# Variants of a minibinder against ribosome-binding factor A

The target is ribosome-binding factor A from Fusobacteriota.

Target sequence: MKKQRLEGIGKEIMRVISKVLLEEVKNPKIKGLVSVTEVDVTEDLKFADTYFSILPPLKSDEKKYDHEEILEALNEIKGFLRKRVAEEVDIRYTPEIRVKLDNSMENAIKITKLLNDLKV

Starting binder sequence: SPARGEREFNQLFADFRRASNAGDATEAQLADFRRRIKELIAPLAEYPDDPLLMAYYYTLELMLRVVDSQ

Co-folded model of the target and the binder:
Amino acid sequence: MKKQRLEGIGKEIMRVISKVLLEEVKNPKIKGLVSVTEVDVTEDLKFADTYFSILPPLKSDEKKYDHEEILEALNEIKGFLRKRVAEEVDIRYTPEIRVKLDNSMENAIKITKLLNDLKV
Amino acid sequence: SPARGEREFNQLFADFRRASNAGDATEAQLADFRRRIKELIAPLAEYPDDPLLMAYYYTLELMLRVVDSQ
């Protein structure tokens, strides 16, 4: 698979999952607590490594879930996420979603593209 | 410039993560987050067909919901 096509598929998957997290997820361990920051699709299209960053409440008065609870909740819905991806992304095989709970990534390349497009 | 926009998004996201982990955001910090998030969201609404830009849009909307729920 060409690298450019894999990146395009990853962008589409990221869009779908981000939309679902915002509009459809109701689980209190997920709703309003996580965002998707990167999706890396493997060359064989079997897996989409999906990176979720935790966005818990900004004030400490609410009960917080630890990372294990959030990870478990995300893993419980990955089949639902994959179903939405299959419905909205035009690909023959929908990759299986592998949940990564991490925010070590810098989004510099992605935001740089955004700024270049907006400058025009 | 690309460097300025990259810095602003990266600073916003890092600041947001830090405040969430600490759990002690002040009203001034919340107001600053709201302003910075809305400034990045506004231009993204003009590109509804770009998957990457829409993914950023939805992410910023999630962050805004967190701010507005405080």
């Amino acid at each position: 698979m060409k690298k450019q096509r894999l990146e395009g598929i990853g962008k589409e998957i990221m869009r779908v999952i981000s939309k679902v997290l915002l509009e459809e997820v109701k689980n209190p361990k997920i709703k309003g607590l996580v965002s998707v920051t990167e999706v890396d699709v493997t060359e064989d299209l079997k897996f989409a490594d999906t990176y979720f960053s935790i966005l818990p409440p900004l004030k400490s008065d609410e009960k917080k879930y630890d990372h294990e609870e959030i990870l478990e909740a995300l893993n419980e819905i990955k089949g639902f996420l994959r179903k939405r991806v299959a419905e909205e992304v035009d690909i023959r095989y929908t990759p299986e979603i592998r949940v990564k709970l991490d925010n070590s990534m810098e989004n510099a390349i992605k935001i740089t593209k955004l700024l270049n497009d907006l400058k025009v | 410039s690309p460097a300025r926009g990259e810095r602003e998004f990266n600073q916003l996201f890092a600041d947001f993560r830090r405040a969430s982990n600490a759990g002690d955001a002040t009203e001034a910090q919340l107001a600053d987050f709201r302003r910075r998030i809305k400034e990045l969201i506004a231009p993204l609404a003009e590109y509804p067909d770009d998957p990457l830009l829409m993914a950023y849009y939805y992410t910023l909307e999630l962050m805004l919901r967190v701010v507005d729920s405080q």

All structures and outcomes here are computed, with each mutant's effect inferred from a predicted complex rather than measured.

## 1. S20N, Y47F, L62F

In the starting binder, the first parent, S20 hydrogen-bonds to the backbone of target P56, Y47 touches target L118, and L62 rests against target L21, L22 and S35. The mutant is predicted to bind far worse. It has no reliable pose; phenylalanine may crowd the site at 62, but the three effects cannot be separated.

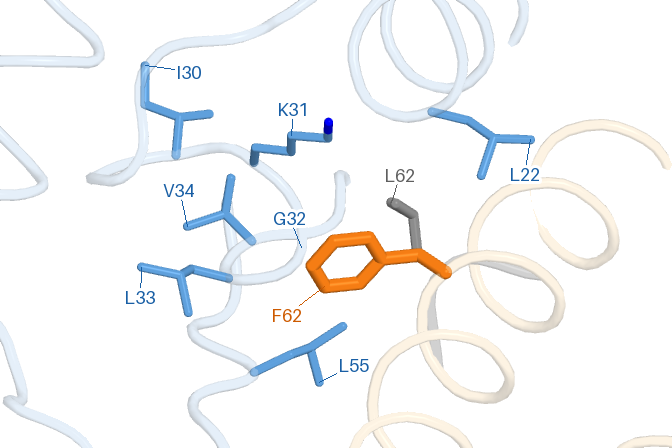
L62F laid onto the parent's pose near target L22, L33 and V34, with the old side chain gray, the new one orange and target residues blue. Dashes in these pictures mark polar contacts in a single prediction; the text goes by what most predictions agree on, which may be fewer bonds.

## 2. N10F, L30A, Y58F

Binder N10 grazes target A108, L30 meets target L58, and Y58 lies along target S18, K19 and L22. Predicted affinity falls sharply, and the binder's placement becomes uncertain. Shortening L30 plausibly removes useful nonpolar contact, though either new phenylalanine could contribute.

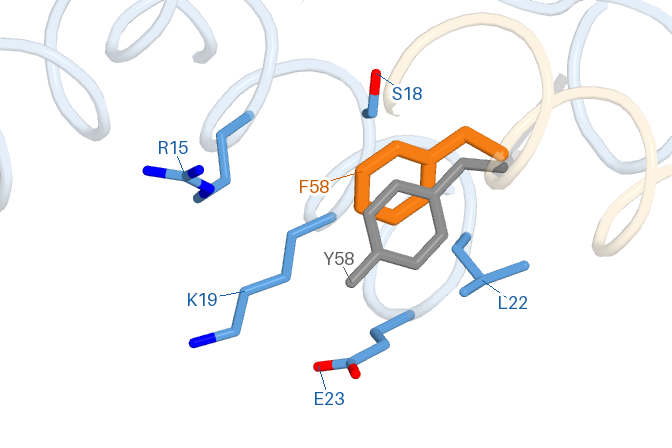
Y58F beside target S18, K19 and L22.

## 3. E6V, F9Q, R17Q

On the binder's first helix, E6 brushes target T112, F9 contacts target I111, and R17 contacts target N103. The set is predicted to be strongly deleterious. No dependable complex emerges, perhaps partly because a polar amide replaces the nonpolar ring at 9.

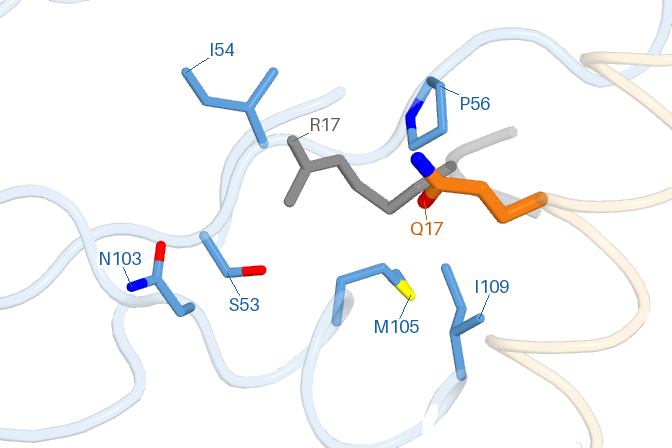
R17Q near target S53, N103 and M105.

## 4. R17H, A25L, P51R

Binder R17 touches target N103, A25 shares a backbone hydrogen bond with target L58, and P51 sits against target K11, E12 and R15. These substitutions are predicted to weaken binding greatly. The new contacts are unresolved, but arginine at 51 could be repelled by target K11 and R15.

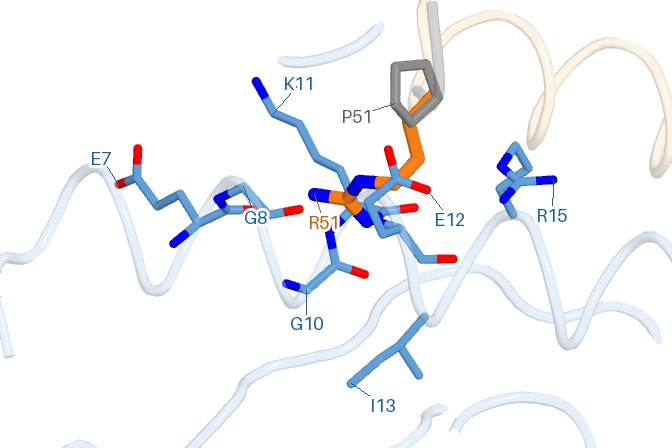
P51R laid onto the parent's pose near target K11, E12 and R15.

## 5. F13Y, L62P, R65I

Binder F13 leans on target T37 and S53, while L62 and R65 both touch target L22, with R65 also bonding to its backbone. The changes are predicted to destabilize the complex severely, leaving no trustworthy pose. Proline is a likely contributor, since it interrupts backbone hydrogen bonding within a helix.

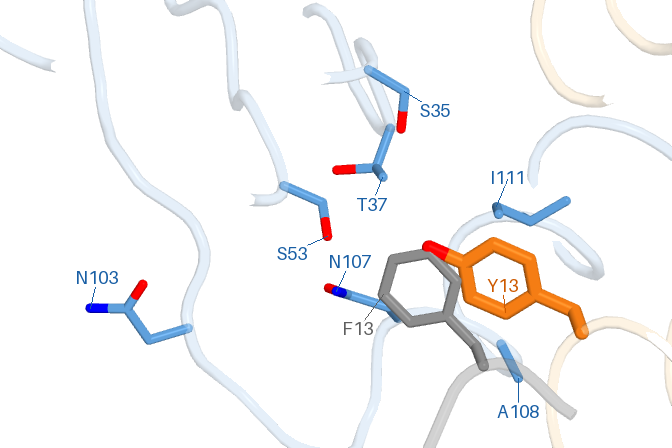
F13Y near target S35, T37 and S53.

## 6. F13H, Y47M, L62M

The parent's F13 contacts target T37 and S53, Y47 contacts target L118, and L62 contacts target L21, L22 and S35. A large fall in predicted affinity follows. Without a settled pose the cause is unclear, although histidine makes position 13 smaller and more polar.

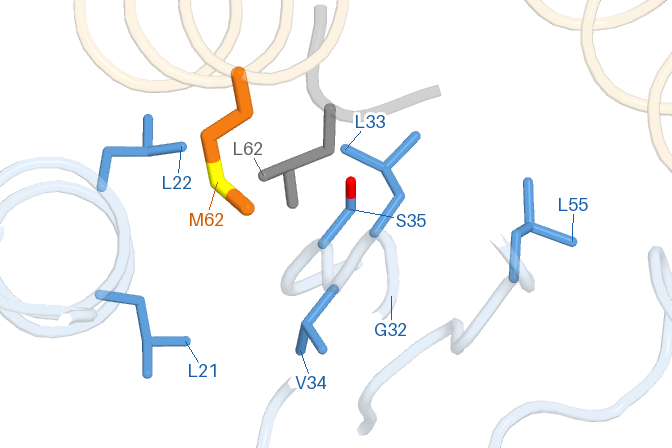
L62M among target L21, L22 and S35.

## 7. A55V, Y58L, Q70I

Binder A55 faces target M14, Y58 covers target S18, K19 and L22, and Q70 hydrogen-bonds to the backbone of target L58 and K59. This mutant is predicted to bind much worse and cannot be placed reliably. Valine may fit poorly at 55, and leucine lacks the broad face of tyrosine.

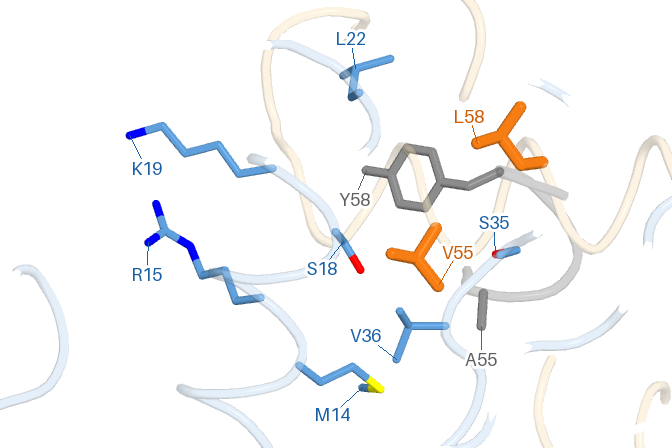
Y58L and A55V opposite target M14, S18, K19 and L22.

## 8. Q70I

Binder Q70, which touches target P57 and L58 besides making its hydrogen bonds, now changes alone. The substitution is predicted to be deleterious. I70 still meets target L58 and K59, but the hydrogen bonds disappear, which probably explains the cost. Binder R17 also loses target N103, and M63 loses target L55. The penalty is smaller than in mutant 7, suggesting that A55V, Y58L or both add harm there.

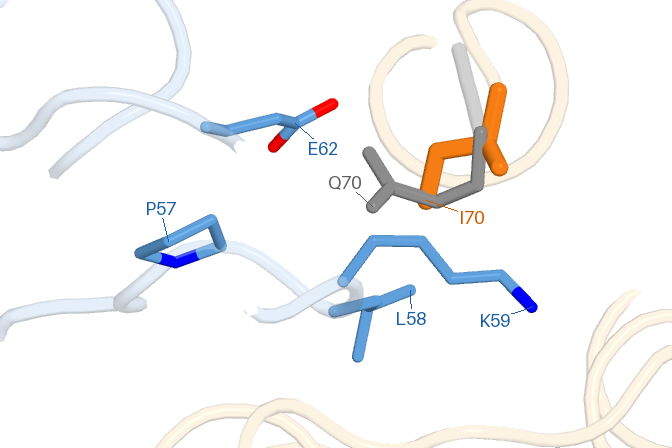
Q70I beside target P57, L58 and K59.

## 9. F13R, E27D, V67A

Binder F13 rests on target T37 and S53, E27 forms a salt bridge with target K59, and V67 only skims target L58. Predicted affinity falls. None of the new residues holds a steady contact, the binder shifts, and its D24 loses a backbone hydrogen bond to target L58. Aspartate may be too short for the salt bridge, and arginine may replace the aromatic ring poorly.

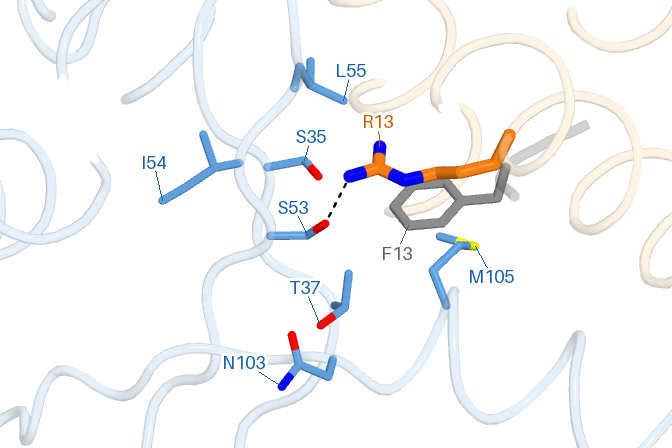
F13R near target T37, S53 and L55.

## 10. L52D

Binder L52 lies against target K11. This single substitution is predicted to weaken binding greatly, and no clear pose remains. Although aspartate might seem a good partner for lysine, leucine probably uses the lysine's hydrocarbon stem, where a short, charged group would be costly to bury.

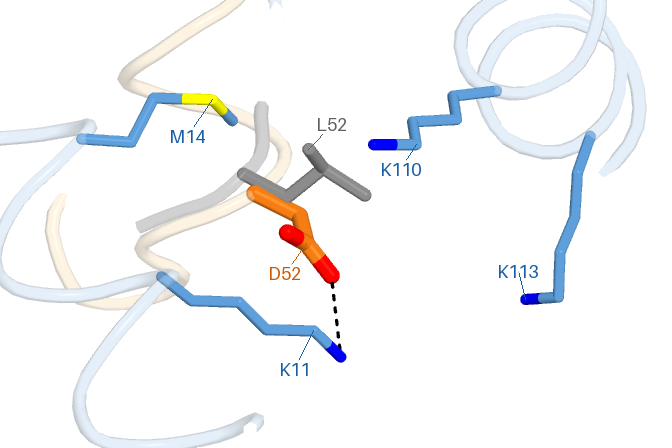
L52D near target K11 and M14.

## 11. S20F, D50N, V67A

Binder S20 bonds to the backbone of target P56, D50 has no persistent target contact, and V67 grazes target L58. The mutant is predicted to bind far better and becomes the parent. F20 lies against target L55 and L58 in a shifted pose. Binder F16 moves from those leucines to target L33, while R17 leaves target N103 for S53 and L55. Added nonpolar contact may help, but so may indirect effects of N50 or A67, neither of which gains a contact.

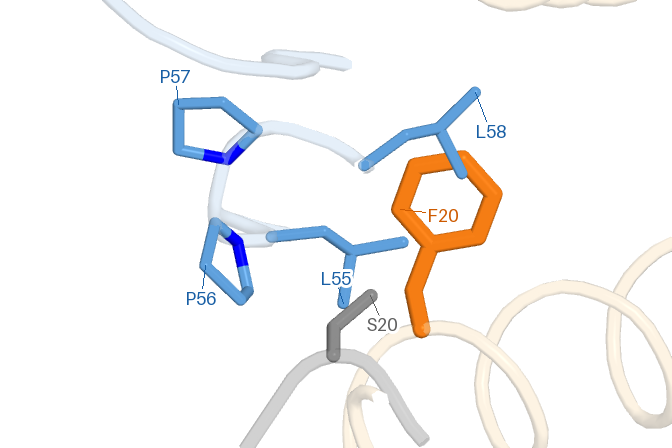
S20F beside target L55, P56 and L58.

## 12. F13N, R18V, A55L

In the new parent, F13 touches target T37, R18 brushes target M105, and A55 nestles against target M14 and R15. The combination is predicted to be strongly deleterious, with no credible placement. As in mutant 7, a larger residue at 55 may hold the helices apart, though losing the ring at 13 could also matter.

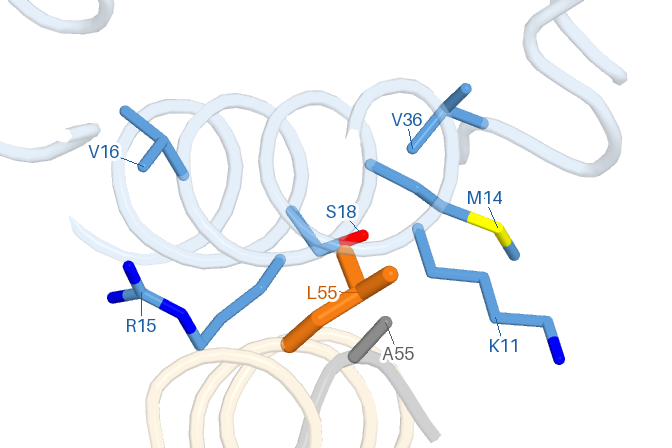
A55L laid onto the parent's pose near target M14, R15 and S18.

## 13. N21K, M63R, R65H

Binder N21 lightly touches target L55, P56 and M105, M63 meets target L33, and R65 meets target L22 and V25. Predicted affinity drops steeply. The pose is undetermined, but one plausible cause is the charge introduced at 63, opposite a leucine.

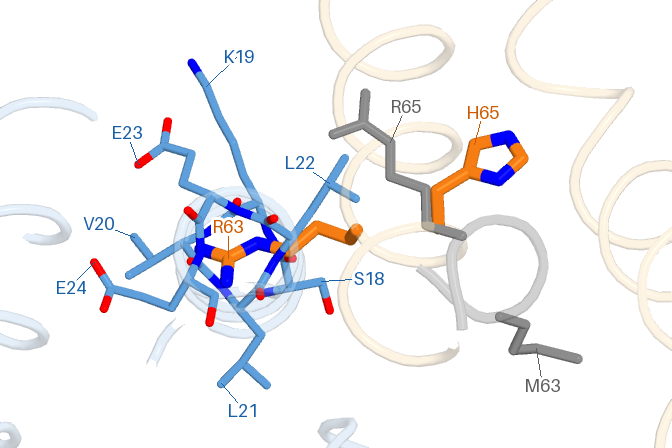
M63R and R65H laid onto the parent's pose near target L21, L22 and E23.

## 14. L30M, Y58S, L62Y

Binder L30 contacts target L58, Y58 spans target R15, S18 and K19, and L62 sits among target L21, L22, V25 and L33. The substitutions are predicted to destabilize the complex greatly, and no new contacts can be assigned. Serine would give up much of the surface at 58, while tyrosine may overfill the site at 62.

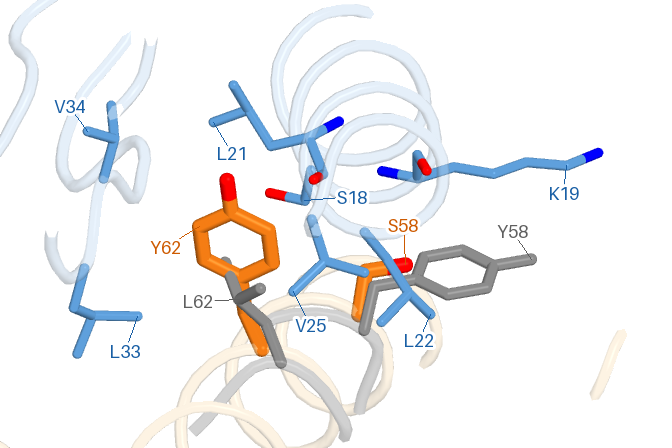
L62Y and Y58S laid onto the parent's pose near target S18, L22 and L33.

## 15. F20S, L44V, E61K

Binder F20 lies on target L55 and L58, L44 makes no lasting target contact, and E61 touches target L22. Predicted affinity rises, and this mutant becomes the parent. The restored S20 bonds to the backbone of target P56 again, binder F16 returns to target L55 and L58, and K61 keeps the L22 contact. Phenylalanine at 20 thus appears dispensable, although the gain cannot be assigned to any one substitution.

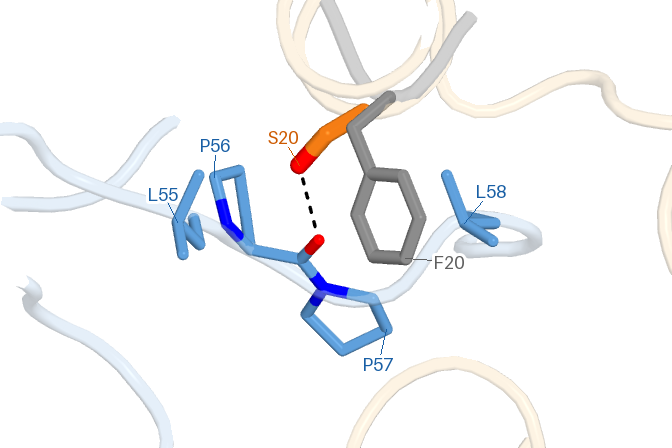
F20S beside target L55, P56 and L58.

## 16. R17K

Binder R17 now hydrogen-bonds to target S53 and the D102 backbone, forms a salt bridge with D102, and touches M105. Lysine is predicted to strengthen binding and is carried forward. K17 gives up those polar bonds and lies against target L55 and M105. Binder F16 and M63 gain target L33, and L62 gains target L21, while some other contacts lapse. A slimmer side chain may let the nonpolar surfaces settle together better.

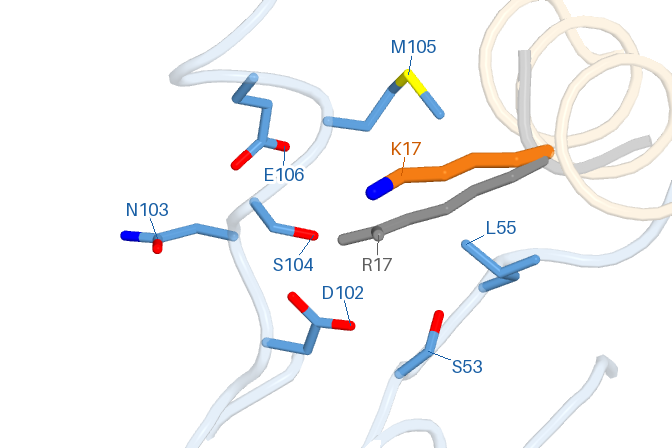
R17K among target S53, L55, D102 and M105.

## 17. S20A, N21E, L62G

Binder S20 touches target L55 and bonds to the P56 backbone, N21 grazes target P56, and L62 contacts target L21 and L22. The set is predicted to be roughly neutral, so the parent stays. A20 keeps the packing without the hydrogen bond, E21 approaches the like-charged target E106, and G62 scarcely reaches the target. These contacts do not readily explain the tolerance, though binder Y58 may compensate by picking up target L22.

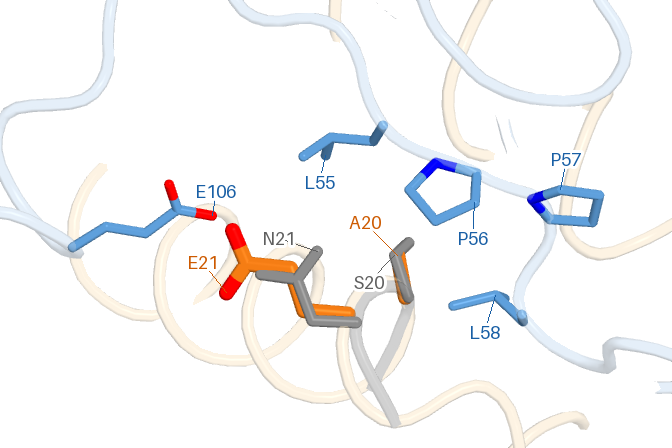
S20A and N21E near target L55, P56 and E106.

## 18. A25R, E27W, K61R

Binder A25 pairs with the backbone of target L58, E27 forms a salt bridge with target K59, and K61 touches target L22. The mutant is predicted to bind worse and is not kept. R25 spreads over target L58, K59 and S60, and R61 retains target L22, but W27 finds no stable partner. Binder G23 also loses its backbone bond to target S60. The missing salt bridge and disturbed loop pairing are both plausible causes.

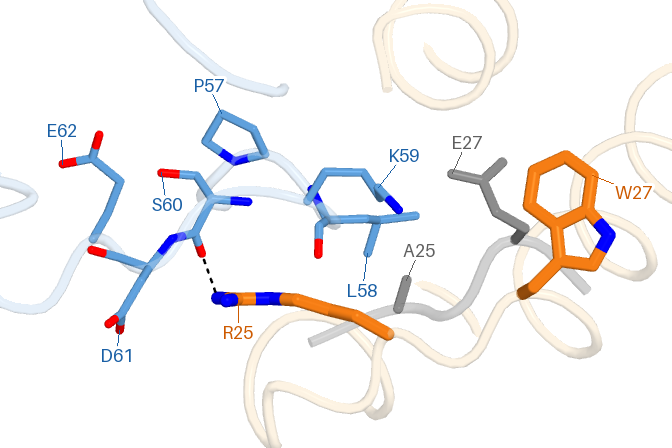
A25R and E27W beside target L58, K59 and S60.

## The final design and what the target wants

The best design is mutant 16, which carries R17K, L44V, D50N, E61K and V67A and is predicted to bind far better than the start.

Final binder sequence: SPARGEREFNQLFADFKRASNAGDATEAQLADFRRRIKELIAPVAEYPDNPLLMAYYYTLKLMLRVADSQ

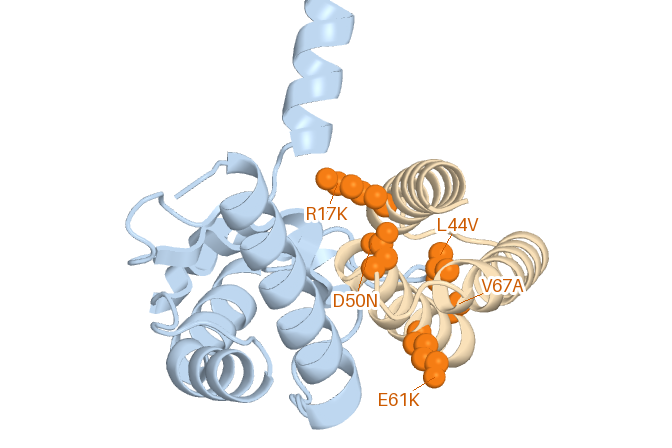
The whole final complex, with the target pale blue, the binder pale orange and side chains that differ from the start as orange spheres.

Along the target helix from K11 to L22, the predictions favor a largely nonpolar binder face: P51, L52, M54, a small A55, and aromatic Y56 and Y58. The case against aspartate at 52 rests on a single substitution, whereas the preferences at 51, 55 and 58 are inferred from combined changes. Binder L62 can shrink in at least one context, but every mutant with an aromatic residue, methionine or proline there is predicted to bind far worse.

Target L33, L55 and L58 are covered by nonpolar binder F16, L30, M63 and V66, with F13 on target T37. At binder position 17, lysine is favored over arginine despite giving up polar bonds. The target loop from P56 to S60 takes backbone hydrogen bonds from binder residues 23 to 25, a salt bridge from E27, and hydrogen bonds from S20 and Q70. Glutamine is favored over isoleucine at 70, while the serine's bond appears optional.

With less certainty, because these changes come in groups, the predictions also favor avoiding arginine at binder positions 51 and 63, added bulk at 25 and 55, more polar replacements for F13, and loss of the glutamate at 27.